The target was a peptidase M28 domain-containing protein from a marine sediment metagenome.

Target sequence: MTTKYILEGKTPKPVDNILEWGRWFETADRKVAYTKMWLDVNVSTVFLGLDHSFGRGTPILFETMIFGGKQDDYQERYHTWEEAEVGHKQACILSEGNFFEFLYTLLKVAFGPRAKKGD

Starting nanobody, numbered sequentially along the chain: DVQLVESGGGLVQPGGSLRLSCAYSGSDFKIRDVDWYRQAPGKERELVAGIDYNRYKGADSTNYADSVKGRFTISRDSAKNTVYLQMNSLKPEDTAVYYCNAQEREPFSTLIYWGQGTQVTVSS

The two are predicted to dock like this:
């Protein structure tokens, strides 16, 4: 059962030796995409280097997460670099709602029908 | 820093049971993926079992190597930040140092942590 992988270009390659894997992992650029959104929300898509399917079927080696906002801890996983690129864009679209909700809330507080509290 | 501390190893007879614990701690970390590996003398470290917690969906997913499926059970106590490996029907070939491995995702990096290992010996 092969669970450790490195990247050659955009293609995952299995590696059985944990020291070889570790040396690669220490210095490799594993980033597929990274997007800094508004309000300290970040979308990050990376190569995991470990197969989360445990060798059952096509390896699951890529992951998008959202950090911050309503989708904090969002997680989706993919088999290929290309799927990860698509998934990254979808996660960015999902996270755009945080900015629009912030603007709506700000406008409601500033211009809403309610008077300021304590007046 | 994240710290992983394994415990629960020891000497047990064939057919016996042990429960390993992996306690993890550290400021502000969000551990989601915890795996157990083992390394027998002269062999490569191999994956035994893993538990992935998806906090967004609120669900755990577990996986096992074929050699331990049906005998070992991985579980999480999220209140204690601890992952357990219940090992039943132990065989001499389960003899190894067992290691806990965890991943922490940050916006700019993925950090991988290893525990120090705990020895499991299955012998008459």
């Amino acid at each position: 059962m092969t669970t450790k992988y490195i990247l050659e270009g955009k293609t995952p390659k299995p590696v059985d030796n944990i020291l070889e894997w570790g040396r690669w992992f220490e210095t490799a650029d594993r980033k597929v995409a990274y997007t800094k959104m508004w309000l300290d929300v970040n979308v990050s898509t990376v190569f995991l280097g470990l197969d989360h399917s445990f060798g059952r079927g096509t390896p699951i080696l890529f992951e998008t997460m959202i950090f911050g906002g309503k989708q904090d801890d969002y997680q989706e996983r993919y088999h290929t670099w290309e799927e990860a690129e698509v998934g990254h864009k979808q996660a960015c679209i999902l996270s755009e709602g945080n900015f629009f909700e912030f603007l709506y809330t700000l406008l409601k507080v500033a211009f809403g029908p309610r008077a300021k509290k304590g007046d | 820093d994240v710290q992983l501390v394994e415990s629960g190893g020891g000497l047990v007879q064939p057919g016996g049971s042990l429960r390993l614990s992996c306690a993890y701690s550290g400021s502000d970390f969000k551990i989601r993926d915890v795996d157990w590996y083992r390394q027998a003398p002269g062999k490569e470290r191999e994956l035994v079992a893993g538990i992935d917690y998806n906090r967004y969906k609120g669900a755990d997913s577990t996986n096992y190597a074929d050699s331990v499926k049906g005998r070992f059970t991985i579980s999480r106590d999220s209140a204690k930040n601890t992952v357990y490996l219940q090992m039943n029907s132990l065989k001499p070939e389960d003899t190894a140092v067992y290691y806990c491995n965890a991943q922490e995702r940050e916006p700019f990096s993925t950090l991988i942590y290893w525990g120090q290992g705990t020895q499991v010996t299955v012998s008459s």

Every structure and effect described here was computed rather than measured.

The first mutant, Arg55→Lys in CDR2, was predicted to bind worse than the starting design. Either side chain rested against target Asp73, so the local contact did not explain the loss. Elsewhere, hydrogen bonds to target Asn17 and His52 disappeared.

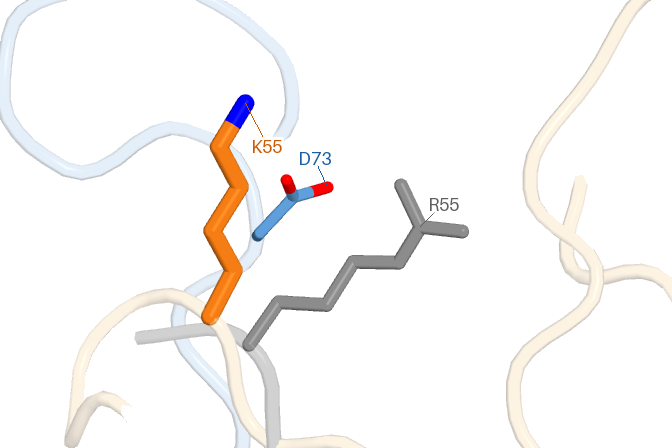
Arg55→Lys beside target Asp73, with the old side chain gray, the new one orange and target residues blue. Throughout, dashed lines are the polar contacts of just the one model drawn; a bond that most other predictions lack is treated as absent in the text.

Asp52→Glu with Arg105→Tyr signalled a possible loss of affinity. Glu52 preserved the salt bridge to target Arg77, but hydrogen-bonded to Gln75 instead of His52. In CDR3, Arg105 had paired with target Glu63, hydrogen-bonded to Ser44 and lain across Val46 and Met65. Tyrosine offered only packing on target Leu48 and Met65, a plausible cost, though neither swap was tested alone.

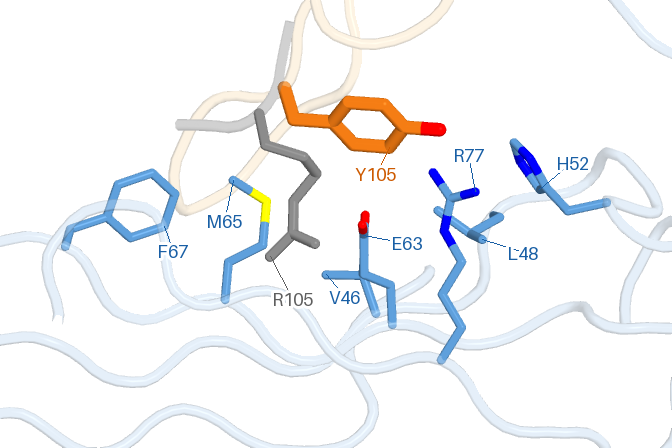
Arg105→Tyr among target Val46, Leu48, Glu63 and Met65.

Combining Asp35→Val, Asn54→His, Arg105→Leu and Thr110→Asp was likely a large setback. This mutant could not be placed reliably on the target, leaving its contacts unknown. Of the replaced residues, only Arg105 had been closely engaged, and leucine could supply neither its charge nor its hydrogen bonds.

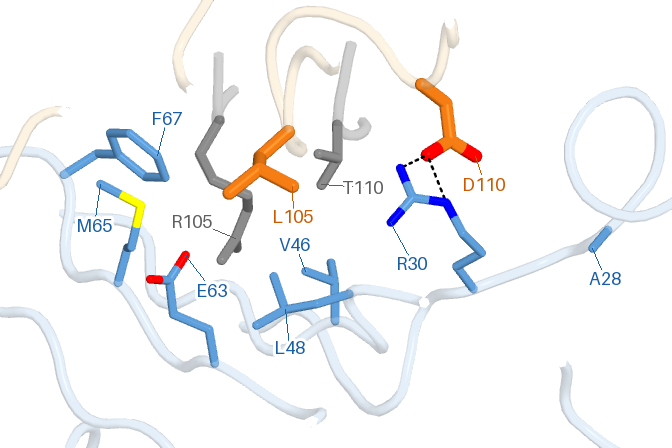
Arg105→Leu and Thr110→Asp with target Arg30, Val46, Glu63 and Met65.

After Arg105→Lys alone, predicted affinity was lower, and the starting design remained the running best. Lysine kept the salt bridge to target Glu63 and lay against Met65 and Phe67, but lost Ser44 and Val46 and came near the like-charged Arg77. Positive charge thus seemed insufficient without the broader hydrogen-bonding reach of arginine.

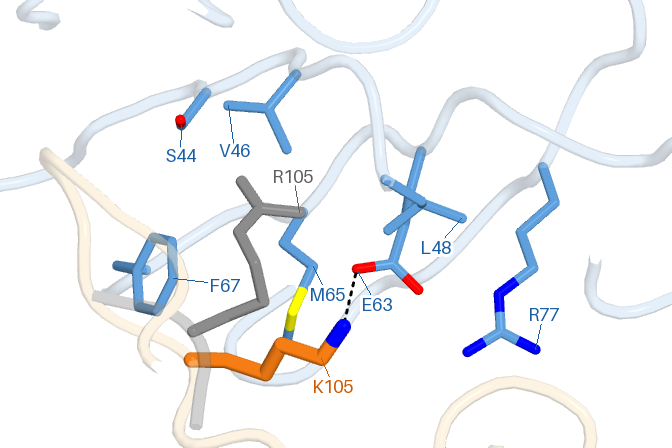
Arg105→Lys near target Ser44, Glu63, Met65 and Arg77.

The binder with Ser109→Asp and Ile112→Tyr, both in CDR3, was predicted to outbind the running best. Ser109 had lacked a steady partner, whereas aspartate formed a salt bridge with target Arg30. Tyr112 retained isoleucine's packing on the target's helical Trp21 and Phe25, extended it to Leu48 and Leu50, and hydrogen-bonded to the Leu48 backbone. Either swap could have helped, and both were carried forward.

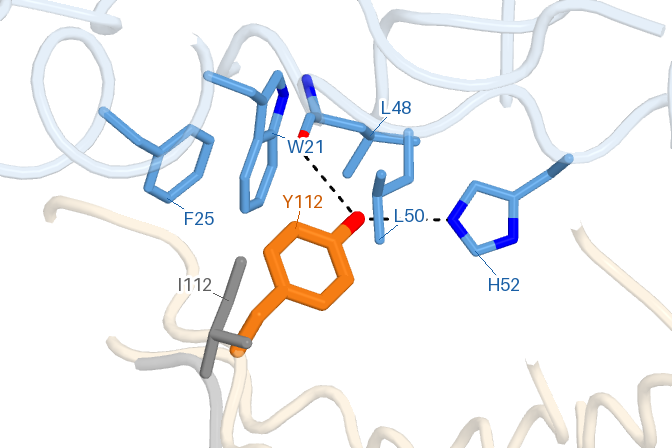
Ile112→Tyr against target Trp21, Phe25, Leu48 and Leu50.

With Tyr56→Ile and Gln103→Val, the binder was expected to bind about as tightly, and neither swap was kept. Tyr56 had covered target Gln71, Asp73 and Tyr74, while isoleucine reached only Tyr74. Valine gave up the hydrogen bond from Gln103 to target Arg77. These contacts appeared dispensable, or were offset by gains elsewhere.

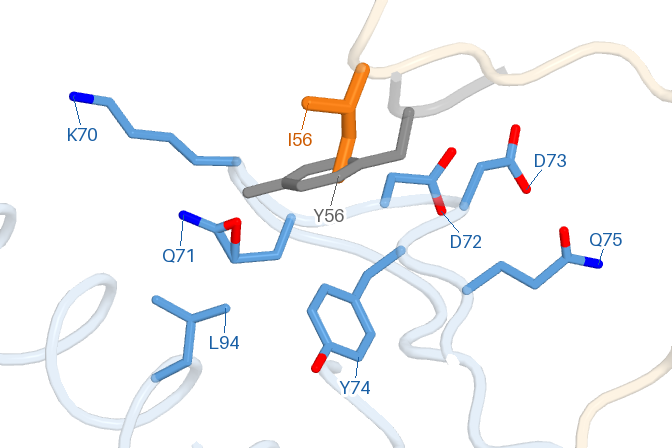
Tyr56→Ile beside target Gln71, Asp73 and Tyr74.

Set against the running best, Asp33→Glu in CDR1 came out better in the prediction and was adopted. Both acids hydrogen-bonded to target His52 and paired with Arg77, but aspartate had also sat close to the target's negative Glu63. The longer side chain probably preserved the attraction while escaping that repulsion.

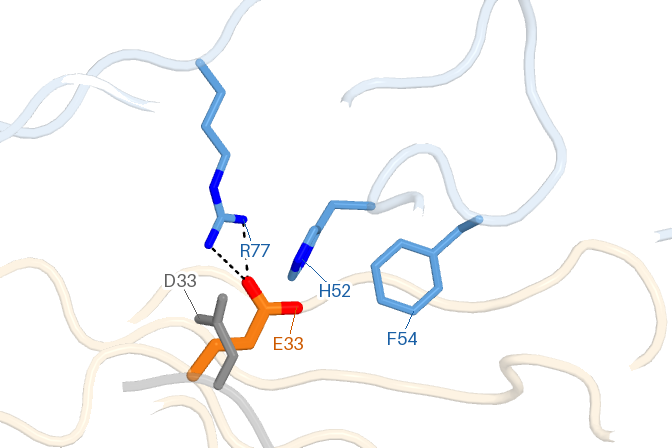
Asp33→Glu with target His52, Phe54 and Arg77.

Glu106→Val in CDR3 pointed to a possible drop in affinity and was set aside. Glutamate had only grazed target Phe67, and valine merely brushed Phe67 and Ser44. Such marginal contacts did not account for the result.

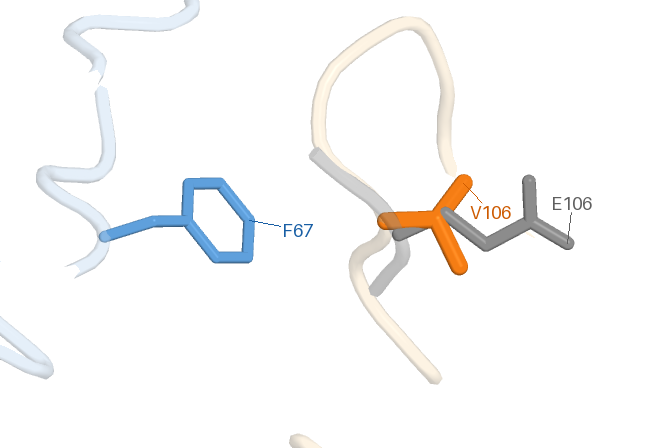
Glu106→Val near target Phe67.

The mutant bearing Arg32→Asn, Lys57→Tyr, Phe108→Leu and Thr110→Val was likely an improvement, and became the running best. Lys57 had no lasting contact by this stage, whereas tyrosine hydrogen-bonded to target Glu76 and the Gln75 backbone. Asn32 stayed on target Met65 but left Gln75, and Leu108 took over the packing on target Tyr34. Val110 lost a backbone hydrogen bond to target Arg30 but presented a wholly nonpolar side chain to Val46 and Leu48. The credit could not be assigned to any one swap.

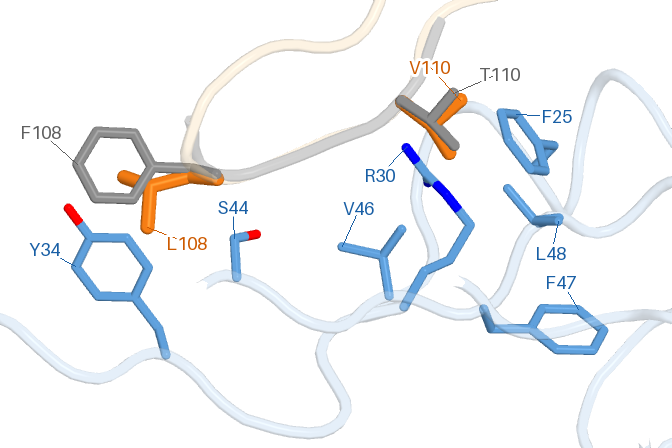
Thr110→Val and Phe108→Leu with target Arg30, Tyr34, Val46 and Leu48.

After Lys30→Tyr and Arg55→Tyr, computed affinity was about the same, and the running best stood. Tyr30 abandoned lysine's salt bridge to target Asp73 and found no stable replacement. Tyr55 lost the bridge to target Asp72 but stayed against Asp73, adding a hydrogen bond through its own backbone. Charge pairing with these target aspartates apparently contributed little on balance.

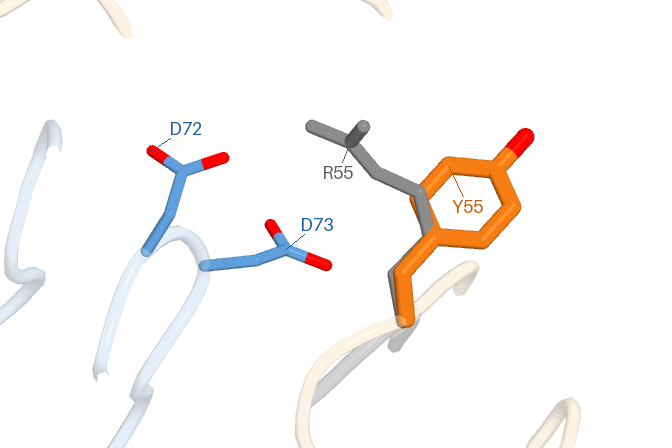
Arg55→Tyr beside target Asp72 and Asp73.

The binder with Glu106→Val, now made in the updated background, was predicted to roughly match the running best and was not retained. Both side chains only skimmed target Ser44 and Phe67. The contrast with the earlier loss suggested that the effect depended on the surrounding sequence.

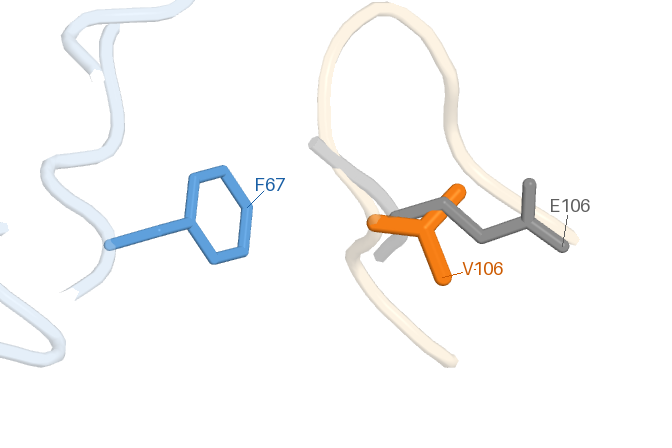
Glu106→Val alongside target Phe67.

With Lys30→Arg, binding was expected to be about as tight, so lysine stayed. Arginine kept the salt bridge to target Asp73, added another to Asp72 and leaned on Phe67. The richer contacts brought no evident benefit, perhaps because surface ion pairs often barely repay the cost of shedding water.

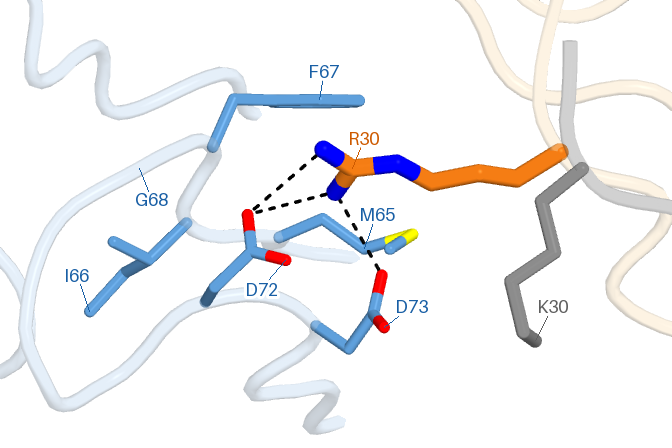
Lys30→Arg near target Phe67, Asp72 and Asp73.

Compared with the running best, the mutant with Glu33→Tyr, Tyr56→His, Arg105→Val and Pro107→Ile was computed to be far worse. Tyr33 packed on target Leu50, His52 and Phe54 but forfeited the salt bridge to Arg77. Val105 held only target Met65, losing Glu63, Ser44 and Val46. Ile107 traded a backbone hydrogen bond to target Ser44 for wider packing, His56 scarcely reached the target, and the whole binder shifted. Losing the charged pairs was a plausible cause, although it was not isolated.

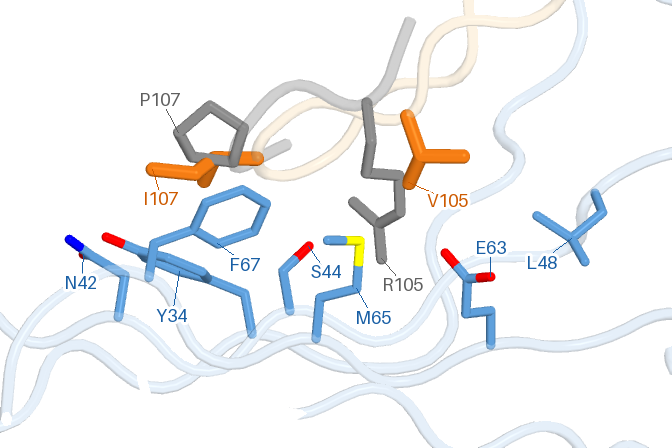
Arg105→Val and Pro107→Ile among target Tyr34, Ser44, Glu63, Met65 and Phe67.

Asn32→Tyr, Tyr56→Asn, Glu106→Val and Val110→Trp together indicated a possible large loss of affinity. Val110 had fitted against target Val46 and Leu48, whereas tryptophan spread onto Ser44, Glu63, Met65 and Phe67. It may have crowded the binder's Arg105, which lost its bond to the target's Ser44 backbone and came near Arg77. Asn56 also surrendered tyrosine's packing, while contacts at binder positions 32 and 106 changed little.

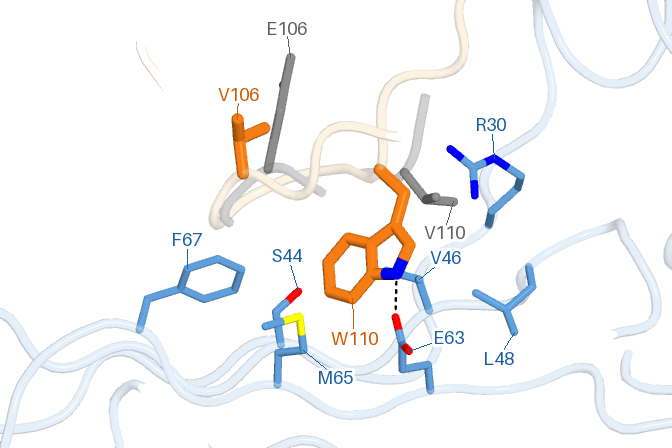
Val110→Trp and Glu106→Val with target Ser44, Val46, Glu63, Met65 and Phe67.

Tyr56→His alone was likely a wash and was not adopted. Histidine reproduced the ring packing on target Gln71, Asp73 and Tyr74, adding hydrogen bonds to Gln71 and the Asp72 backbone. By itself, then, this swap probably did not explain the steep decline of the earlier mutant that contained it.

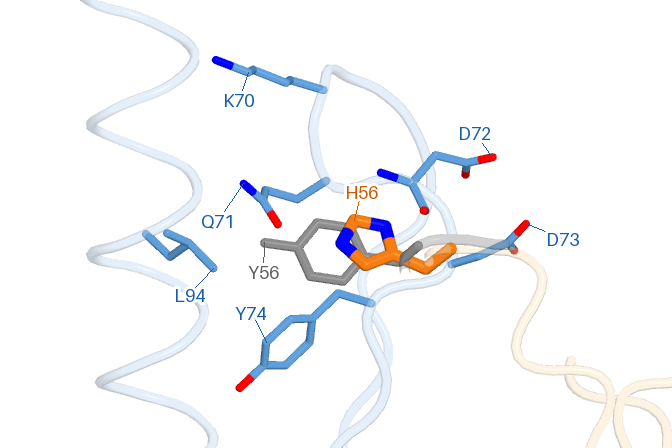
Tyr56→His beside target Gln71, Asp72, Asp73 and Tyr74.

After Asn54→Asp, Arg55→Tyr, Gln103→Leu and Tyr112→Leu, modelled affinity was far lower. Leu112 still met target Trp21 and Phe25 but no longer reached Leu48 or Leu50, and Leu103 exchanged a hydrogen bond to target Arg77 for packing on Leu50. The CDR2 swaps removed a hydrogen bond to the target's Asp73 backbone and a salt bridge to Asp72, while making the binder more negative beside this acidic stretch. The binder also moved, and its Glu33 lost the bridge to target Arg77. Any of these changes could have contributed.

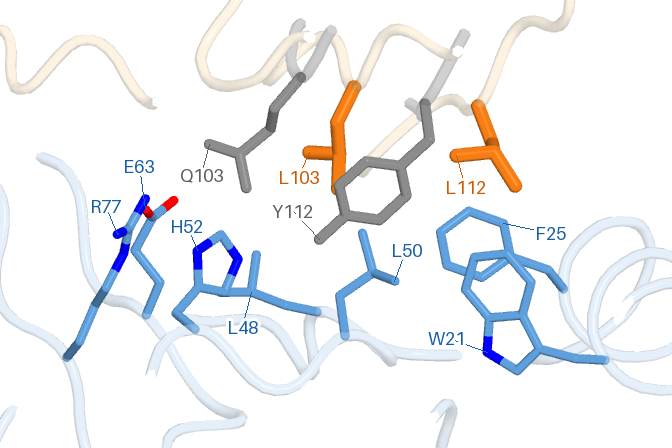
Tyr112→Leu and Gln103→Leu with target Trp21, Phe25, Leu48, Leu50 and Arg77.

The binder with Asp52→Asn, Tyr53→Arg, Gln103→Leu and Glu106→Val was predicted to outbind the running best, and all four swaps were kept. Asn52 exchanged a salt bridge to target Arg77 for a hydrogen bond to Gln75. The backbone of Arg53 also bonded to target Gln75, where Tyr53 had made no consistent contact. Leu103 gave up its predecessor's hydrogen bond to target Arg77, and Val106 remained peripheral. A more positive CDR2 may have suited the nearby acidic target surface, but no mutant tested this separately.

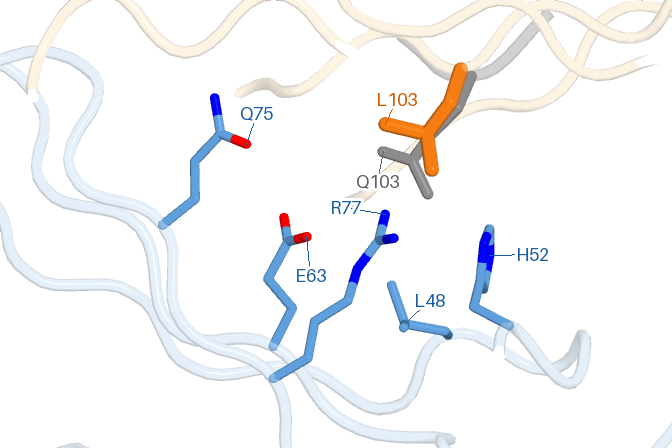
Gln103→Leu near target His52, Gln75 and Arg77.

That mutant was the best overall, with predicted binding far better than that of the starting design.

Final sequence: DVQLVESGGGLVQPGGSLRLSCAYSGSDFKINEVDWYRQAPGKERELVAGINRNRYYGADSTNYADSVKGRFTISRDSAKNTVYLQMNSLKPEDTAVYYCNALERVPLDVLYYWGQGTQVTVSS

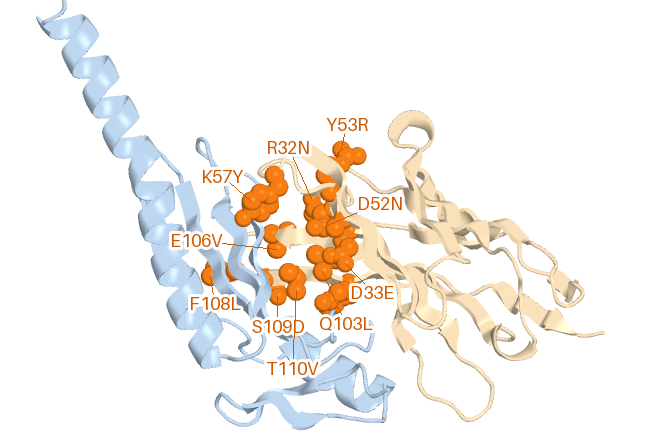
The final complex, with the target pale blue, the binder pale orange and side chains that differ from the start as orange spheres.

The predictions favored a binder that met the target's Glu63 with arginine at position 105 and its Arg77 with glutamate at position 33, both preferences supported by single swaps. Evidence from grouped swaps favored tyrosine at 112 across target Phe25, Leu48 and Leu50, aspartate at 109 opposite target Arg30, and modest nonpolar side chains at 108 and 110. In CDR2, it favored hydrogen-bonding partners for target Gln75 and Glu76, such as Asn52 and Tyr57. Binder positions 30 and 56 tolerated some variation, and extra contacts there brought no predicted gain. The changes to avoid were replacing Arg105, even with lysine, and putting lysine at 55. Less certainly, the predictions also disfavored a bulky ring at 33 or 110, an acid at 54 and a smaller side chain at 112.